A phenylalanine on a helix of the target, a bacterial toxin of the BrnT family, stands out at a site made of helices, strands and loops. The binder is a nanobody of 114 residues, numbered sequentially along its chain.

Target sequence: MTPLQLRFVDNAFKHGVTEDEIWEVFLNRNLSCVIVLYRKSGAEKIYNALGASEAGRYLVIGFVKETERTYRVIHANDMKDFERKRFKKLRHKK

Starting design: QVQLVESGGGLVQAGGSLRLSCAASGSIAGAVLMGWYRQAPGKQRELVAAIFLGTLTDYADSVKGRFTLSRDNAKNTVYLQMNSLKPEDTAVYYCNVPTRRDYWGQGTQVTVSS

The predicted pose of the binder on its target:
């Protein structure tokens, strides 16, 4: 029996975001994480998790469903200015 | 201390409903991804449903349309609403939070009588 898993492809790390930082966003200890649909390509949907690392680094983590039990992290980047503004709006709501 | 606590199990007649809760505490309290599993006597543990926060949900075919995941962000608690229960839903239900270490609760028993 396989638990739910995140699988990281090599490309996810090319922009200097570490695996630890990605896990910190998904642990969501500051309760700021928001998930949005980023893109739909045919039947595949790419989602972004917008959140912050423990050190306060604002990150965008792209992921897709790979199997019933596995989600694949495909990109991780620092938020661009427009993403930071959107993120603050979404956090501020409620 | 990291804890996952399942609750809400019990005995119910076929066609009935139960609502399970998974309360997370410690470093995993806000975790984005949570899964519900179940294990019937003599069977392997199987994935029932998974949720990313309150927006992305995924269900096993056997429960789709009958079970609904939801999340109460204020309480850091995920709920599994189980409707139209059948005897084959009888199992111990576990919640799981994937991290570098998998965290599992101790389970809550659901028994559906015919």
């Amino acid at each position: 029996m396989t638990p739910l898993q995140l699988r990281f492809v090599d490309n996810a790390f090319k922009h200097g975001v570490t695996e630890d930082e990605i896990w910190e966003v998904f642990l969501n200890r500051n309760l700021s994480c928001v998930i949005v649909l980023y893109r739909k390509s045919g039947a595949e949907k790419i989602y972004n998790a917008l959140g912050a690392s423990e050190a306060g680094r604002y990150l965008v983590i792209g992921f897709v469903k790979e199997t019933e039990r596995t989600y694949r992290v495909i990109h991780a980047n620092d938020m661009k200015d427009f993403e930071r503004k959107r993120f603050k709006k979404l956090r501020h709501k409620k | 201390q990291v804890q996952l606590v399942e609750s809400g199990g019990g005995l119910v007649q076929a066609g009935g409903s139960l609502r399970l809760s998974c309360a997370a505490s410690g470093s995993i309290a806000g975790a984005v991804l949570m899964g519900w599993y179940r294990q019937a006597p003599g069977k392997q543990r199987e994935l029932v449903a998974a949720i990313f926060l309150g927006t992305l949900t995924d269900y096993a075919d056997s429960v789709k349309g009958r079970f609904t995941l939801s999340r109460d962000n204020a309480k850091n608690t995920v709920y599994l609403q189980m409707n139209s229960l059948k005897p084959e839903d009888t199992a111990v239900y576990y919640c799981n939070v994937p991290t570098r270490r998998d965290y599992w609760g101790q389970g809550t028993q659901v028994t559906v009588s015919s």

That phenylalanine, F26, meets the starting design's CDR1 and CDR2 loops. Every structure and outcome here comes from computation, and none has been confirmed by experiment. Each trial edits the working design, the best one so far.

## Trial 1: position 58

What does D to Y at position 58, in the binder's CDR2, do?

Result: Predicted binding is far weaker. D58 forms a salt bridge with the target's K65, which neutral tyrosine cannot do. The variant has no reliable modelled placement, so blaming the lost charge pair is an inference. D58 stays.

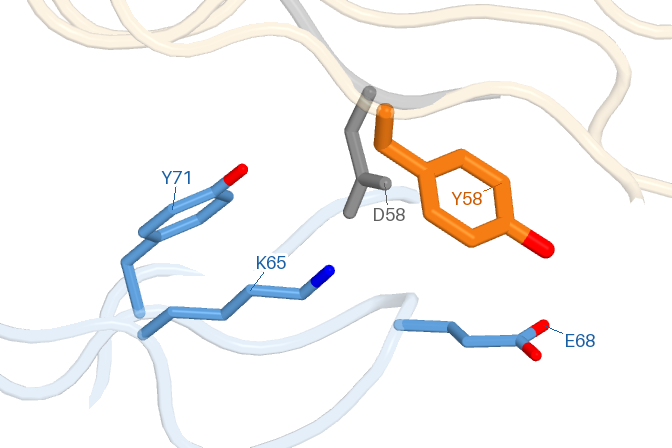
D to Y at position 58 near target K65, E68 and Y71, with the variant laid onto the earlier pose (old side chain gray, new orange, target blue). Only one of the repeated predictions is pictured each time, with dashes for its possible hydrogen bonds; the description keeps to bonds found in a majority of the models.

## Trial 2: position 27

How does S to Y at position 27, in CDR1, fare?

Result: It outperforms the working design in silico. Serine only grazes the target's L27 and R29, while tyrosine packs against both, probably because its ring spans a gap. Binder T55 also gains contact with target I35. The edit is carried forward.

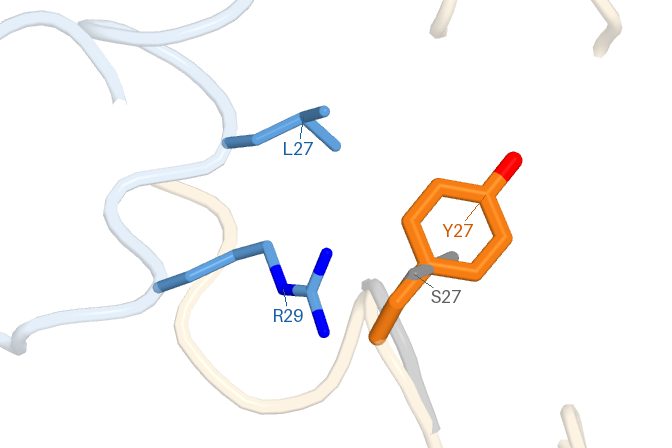
S to Y at position 27, with target L27 and R29.

## Trial 3: position 32

What follows from V to T at position 32, in CDR1?

Result: Computed binding is about the same. Threonine keeps valine's backbone hydrogen bond to target F26 and its packing on F26, N28 and C33. It adds a hydrogen bond to the F26 backbone but loses I35, changes that may cancel. V32 is kept.

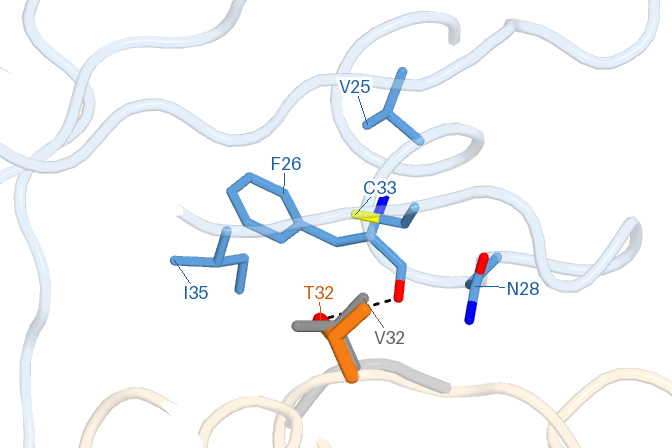
V to T at position 32, with target F26, N28, C33 and I35.

## Trial 4: position 98

What happens with P to Y at position 98, in CDR3?

Result: Predicted affinity increases. Proline packs on the target's L4, and tyrosine reaches W23 as well. The binder shifts, bringing its V32 onto target L4 and L27 and its L33 onto R69, while G30 and A31 lose their backbone hydrogen bonds. The gain may reflect both the ring and the new seating. Y98 joins the working design.

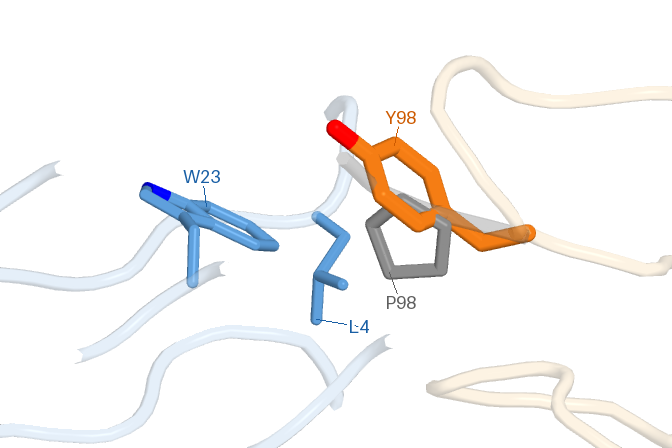
P to Y at position 98, with target L4 and W23.

## Trial 5: position 53

How does the design take L to T at position 53, in CDR2?

Result: It is much less likely to bind, by the model. Leucine lies against the target's F26, C33, I35 and F63, a hydrophobic patch that shorter, more polar threonine presumably covers poorly. No trustworthy pose emerges for the variant, and L53 remains.

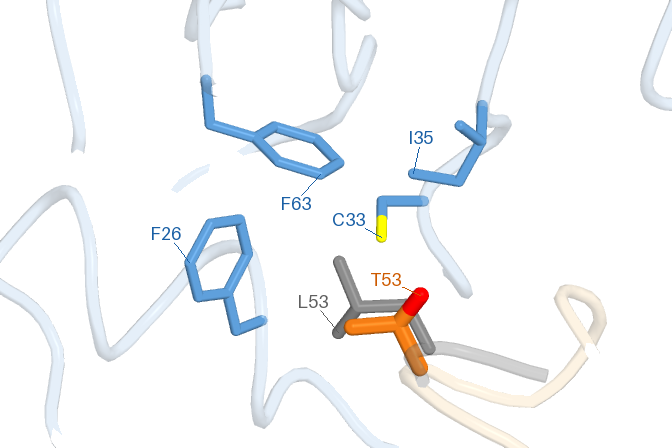
L to T at position 53, laid onto the earlier pose, with target F26, C33, I35 and F63.

## Trial 6: position 52

What comes of F to I at position 52, also in CDR2?

Result: Computed binding goes down sharply. Phenylalanine touches target F63 and Y71, but isoleucine holds only Y71, and binder L33 slips off target L4. A broad, flat ring seems necessary to span these aromatic neighbours. F52 stays.

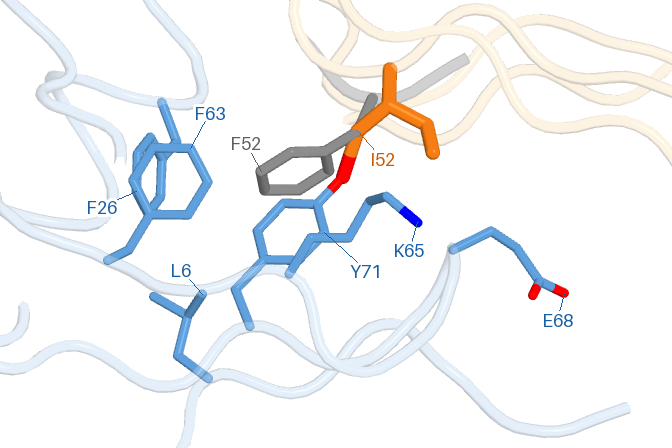
F to I at position 52, with target F26, F63 and Y71.

## Trial 7: position 27

Does Y to W at position 27, in CDR1, make a difference?

Result: Predicted affinity hardly moves. Since the binder's shift, Y27 packs only on target R29, and tryptophan does likewise. The larger ring apparently finds nothing more to cover, so tyrosine is retained.

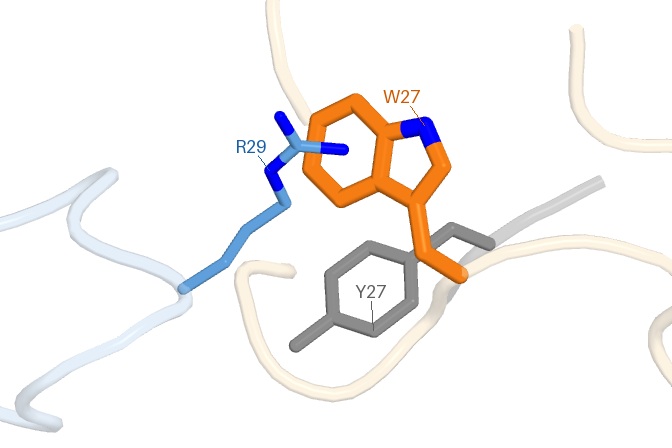
Y to W at position 27, with target R29.

## Trial 8: position 98

What does Y to V at position 98, in CDR3, do?

Result: The variant underperforms in silico. Valine keeps the target's L4 but loses W23, as proline also failed to reach it, which suggests that reach matters here. Binder L33 and Y37 also give up interactions with target R69. Y98 is kept.

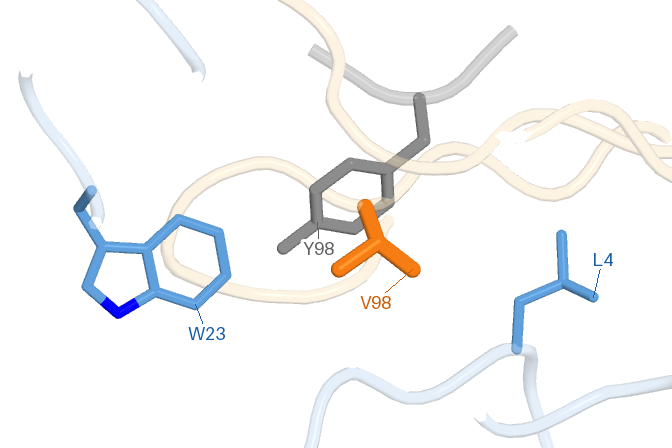
Y to V at position 98, with target L4 and W23.

## Trial 9: position 102

How does D to Y at position 102, in CDR3, fare?

Result: Predicted affinity decreases steeply. Aspartate forms a salt bridge with target R69. Tyrosine instead packs on P3 and L4 and hydrogen-bonds to the L4 backbone, while binder L33 and Y37 lose interactions with R69. The new contacts seem a poor exchange for the network around that arginine. D102 remains.

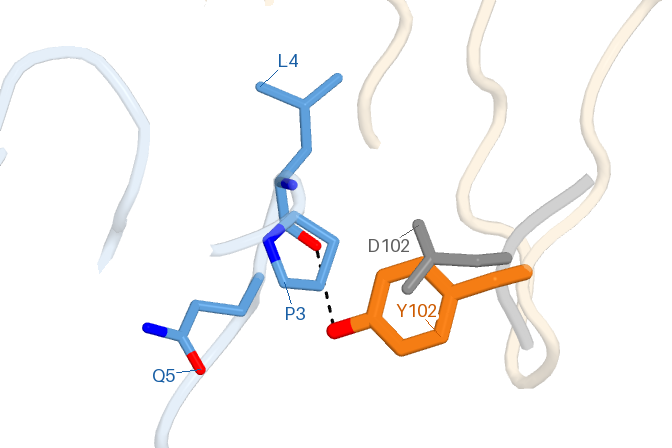
D to Y at position 102, with the old binder laid onto the new pose beside target P3, L4 and Q5.

## Trial 10: position 56

What is the effect of L to I at position 56, in CDR2?

Result: The two are about equally likely to bind, by the model. Both side chains rest on the target's I35, Y47 and F63, so this strand surface seems to accept either branching pattern. The working design keeps L56.

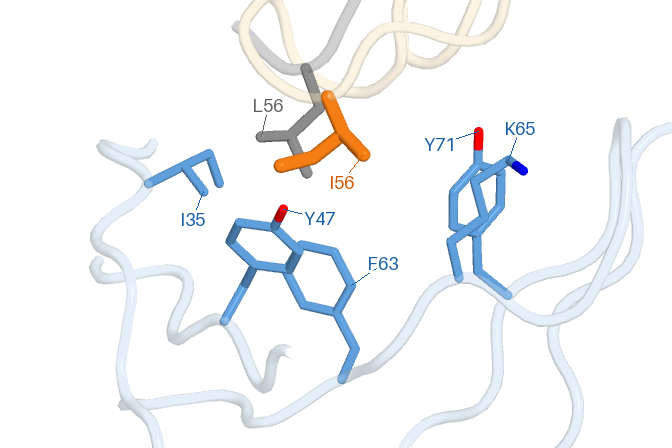
L to I at position 56, with target I35, Y47 and F63.

## Trial 11: position 33

And L to I at position 33, in CDR1?

Result: Computed binding goes down a long way. Both residues pack on target L4 and R69, although binder Y37 loses its packing on R69. The contacts do not explain so large a drop. Isoleucine branches closer to the backbone and may fit less well. L33 stays.

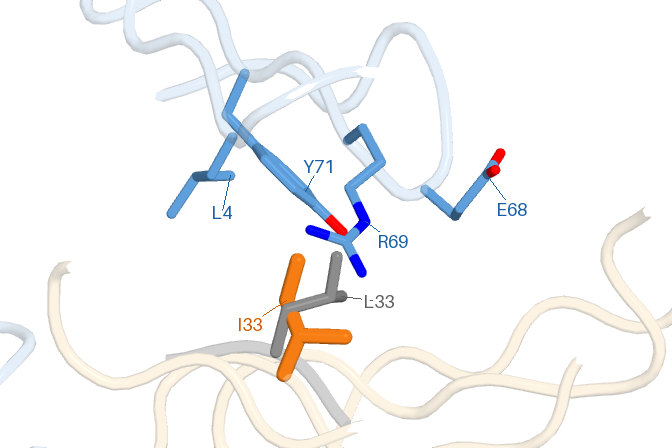
L to I at position 33, with target L4 and R69.

## Trial 12: position 53

What happens with L to W at position 53, in CDR2?

Result: Predicted binding is weaker. Tryptophan keeps leucine's partners and adds target Y71 and a hydrogen bond to the F26 backbone. However, binder Y27, V32 and L33 lose their packing on target R29, F26 and L4, respectively. Its bulk may unseat CDR1; taken with threonine, this points to a mid-sized hydrophobic residue. L53 is retained.

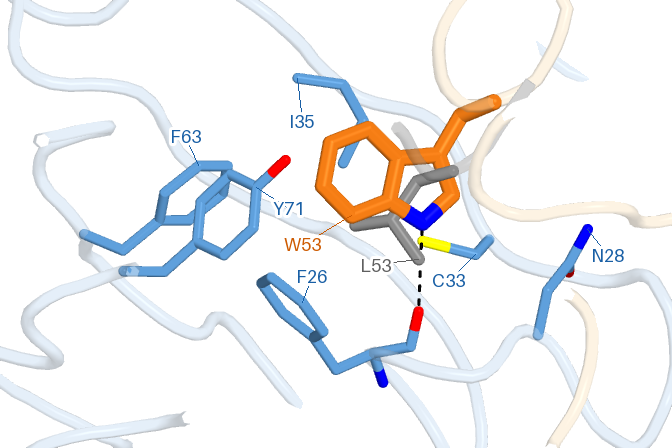
L to W at position 53, with target F26, C33, I35, F63 and Y71.

## Trial 13: position 30

What follows from G to E at position 30, in CDR1?

Result: The design is less likely to bind, by the model. Glycine just brushes target F26, and glutamate just brushes S32, so the contacts say little about why. The loop may need glycine's flexibility. G30 remains.

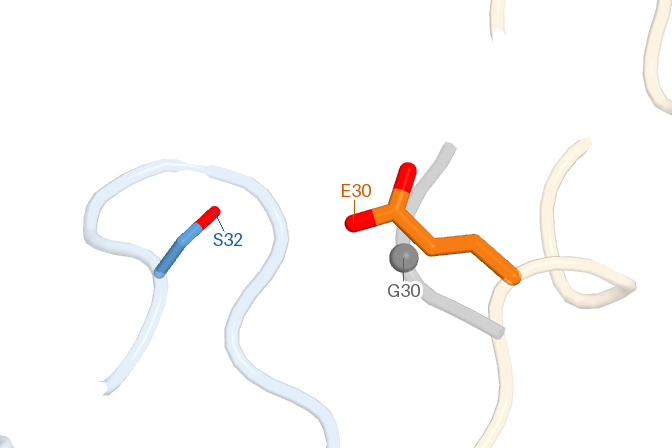
G to E at position 30, with target S32.

## Trial 14: position 98

How does the design take Y to R at position 98, in CDR3?

Result: It underperforms in silico by a wide margin. Arginine is long, yet scarcely meets the target's L4 and W23, where tyrosine packs. The binder shifts, and its Y37 leaves target M1. Even a new salt bridge from binder R100 to target D20 does not compensate. The spot appears to want a ring as well as reach, and Y98 stays.

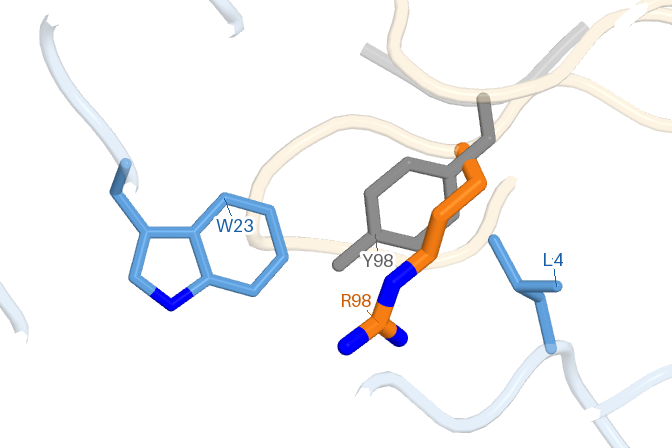
Y to R at position 98, with target L4 and W23.

## Trial 15: position 96

What comes of N to Q at position 96, at the base of CDR3?

Result: Predicted affinity decreases. Asparagine hydrogen-bonds to target R69, whereas glutamine makes only glancing contact, probably because the extra carbon misplaces its amide. Binder D58 also ends up near the like-charged target E68. N96 is kept.

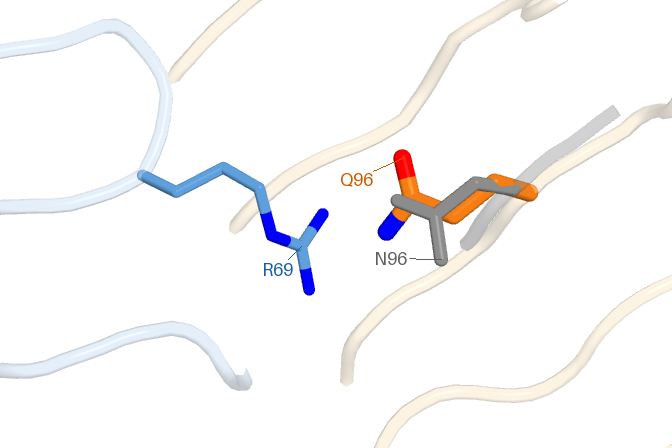
N to Q at position 96, with target R69.

## Trial 16: position 32

Does V to I at position 32, in CDR1, make a difference?

Result: Computed binding is essentially level. Isoleucine keeps valine's contacts with target L4, F26 and L27 and adds W23. As threonine also made little difference, the position seems tolerant of similarly branched residues. V32 remains.

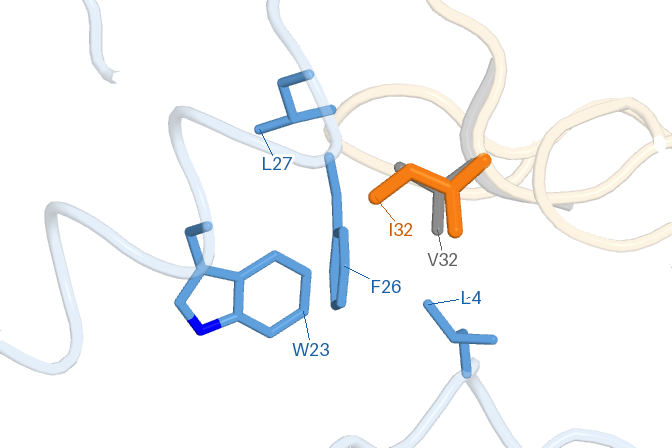
V to I at position 32, with target L4, W23, F26 and L27.

## Trial 17: position 27

What is the effect of Y to H at position 27, in CDR1?

Result: The variant performs about as well in silico. Histidine swaps packing on target R29 for a hydrogen bond to it. Each ring tried here engages that arginine, which may be all the position needs. Y27 stays.

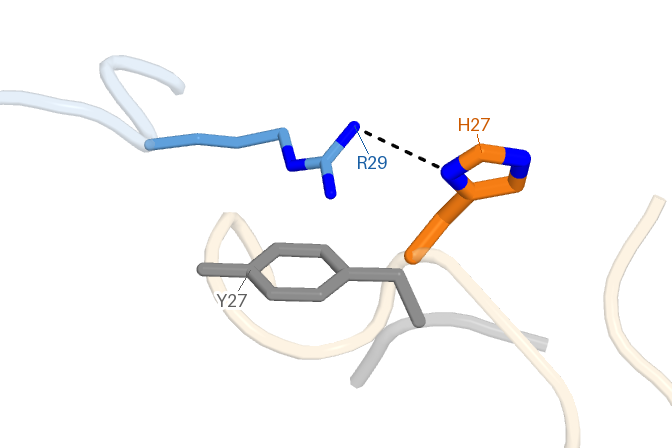
Y to H at position 27, with target R29.

## Trial 18: position 100

What does R to E at position 100, in CDR3, do?

Result: Predicted binding is stronger. Arginine packs on target L27, while glutamate only skims L27 and R29. A negative charge may suit the neighbourhood of R29 better, though no salt bridge forms. Elsewhere, binder F52 gains target F26, and binder Y37 and A50 gain E68, while Y27 loses R29 and V32 loses F26. The cause is uncertain, but E100 is carried forward.

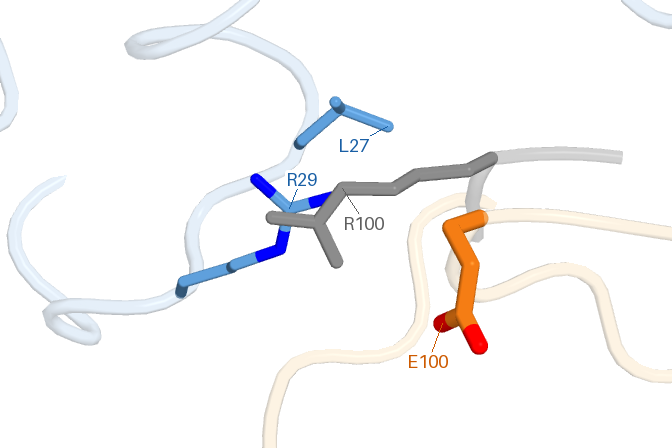
R to E at position 100, with target L27 and R29.

## What this target wants

The best design overall combines S to Y at position 27, P to Y at position 98 and R to E at position 100. Its predicted binding is far stronger than the starting design's, and its interface is modelled with confidence.

Final design: QVQLVESGGGLVQAGGSLRLSCAASGYIAGAVLMGWYRQAPGKQRELVAAIFLGTLTDYADSVKGRFTLSRDNAKNTVYLQMNSLKPEDTAVYYCNVYTERDYWGQGTQVTVSS

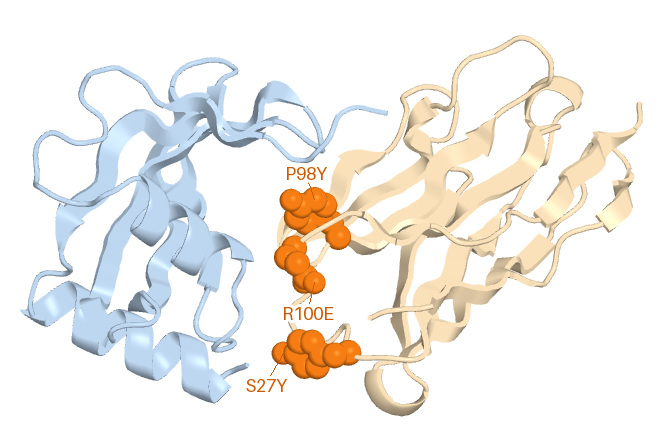
The final complex, with the target pale blue, the binder pale orange and side chains that differ from the start as orange spheres.

The predictions favor hydrophobic CDR2 residues over the target's F26, I35, Y47, F63 and Y71: an aromatic ring at binder position 52, leucine at 53, and leucine or isoleucine at 56. Against target L4, they favor leucine at 33 and tyrosine at 98, with some latitude at 32. Binder Y37, R45 and W104 cover target M1, though no trial edits them.

The favored polar contacts pair binder D58 with target K65, and binder N96 and D102 with target R69. At the edge of the interface, the model prefers glycine to glutamate at 30, glutamate to arginine at 100, and a ring to serine at 27, although Y27 no longer packs on R29 in the final complex.

The predictions argue against trading either aspartate for tyrosine, shrinking 52 or 98, putting arginine at 98, or making 53 much smaller or larger. Even conservative edits at 33 and 96 lower predicted binding, and extra contacts bring no assured gain, especially when neighbouring residues lose theirs.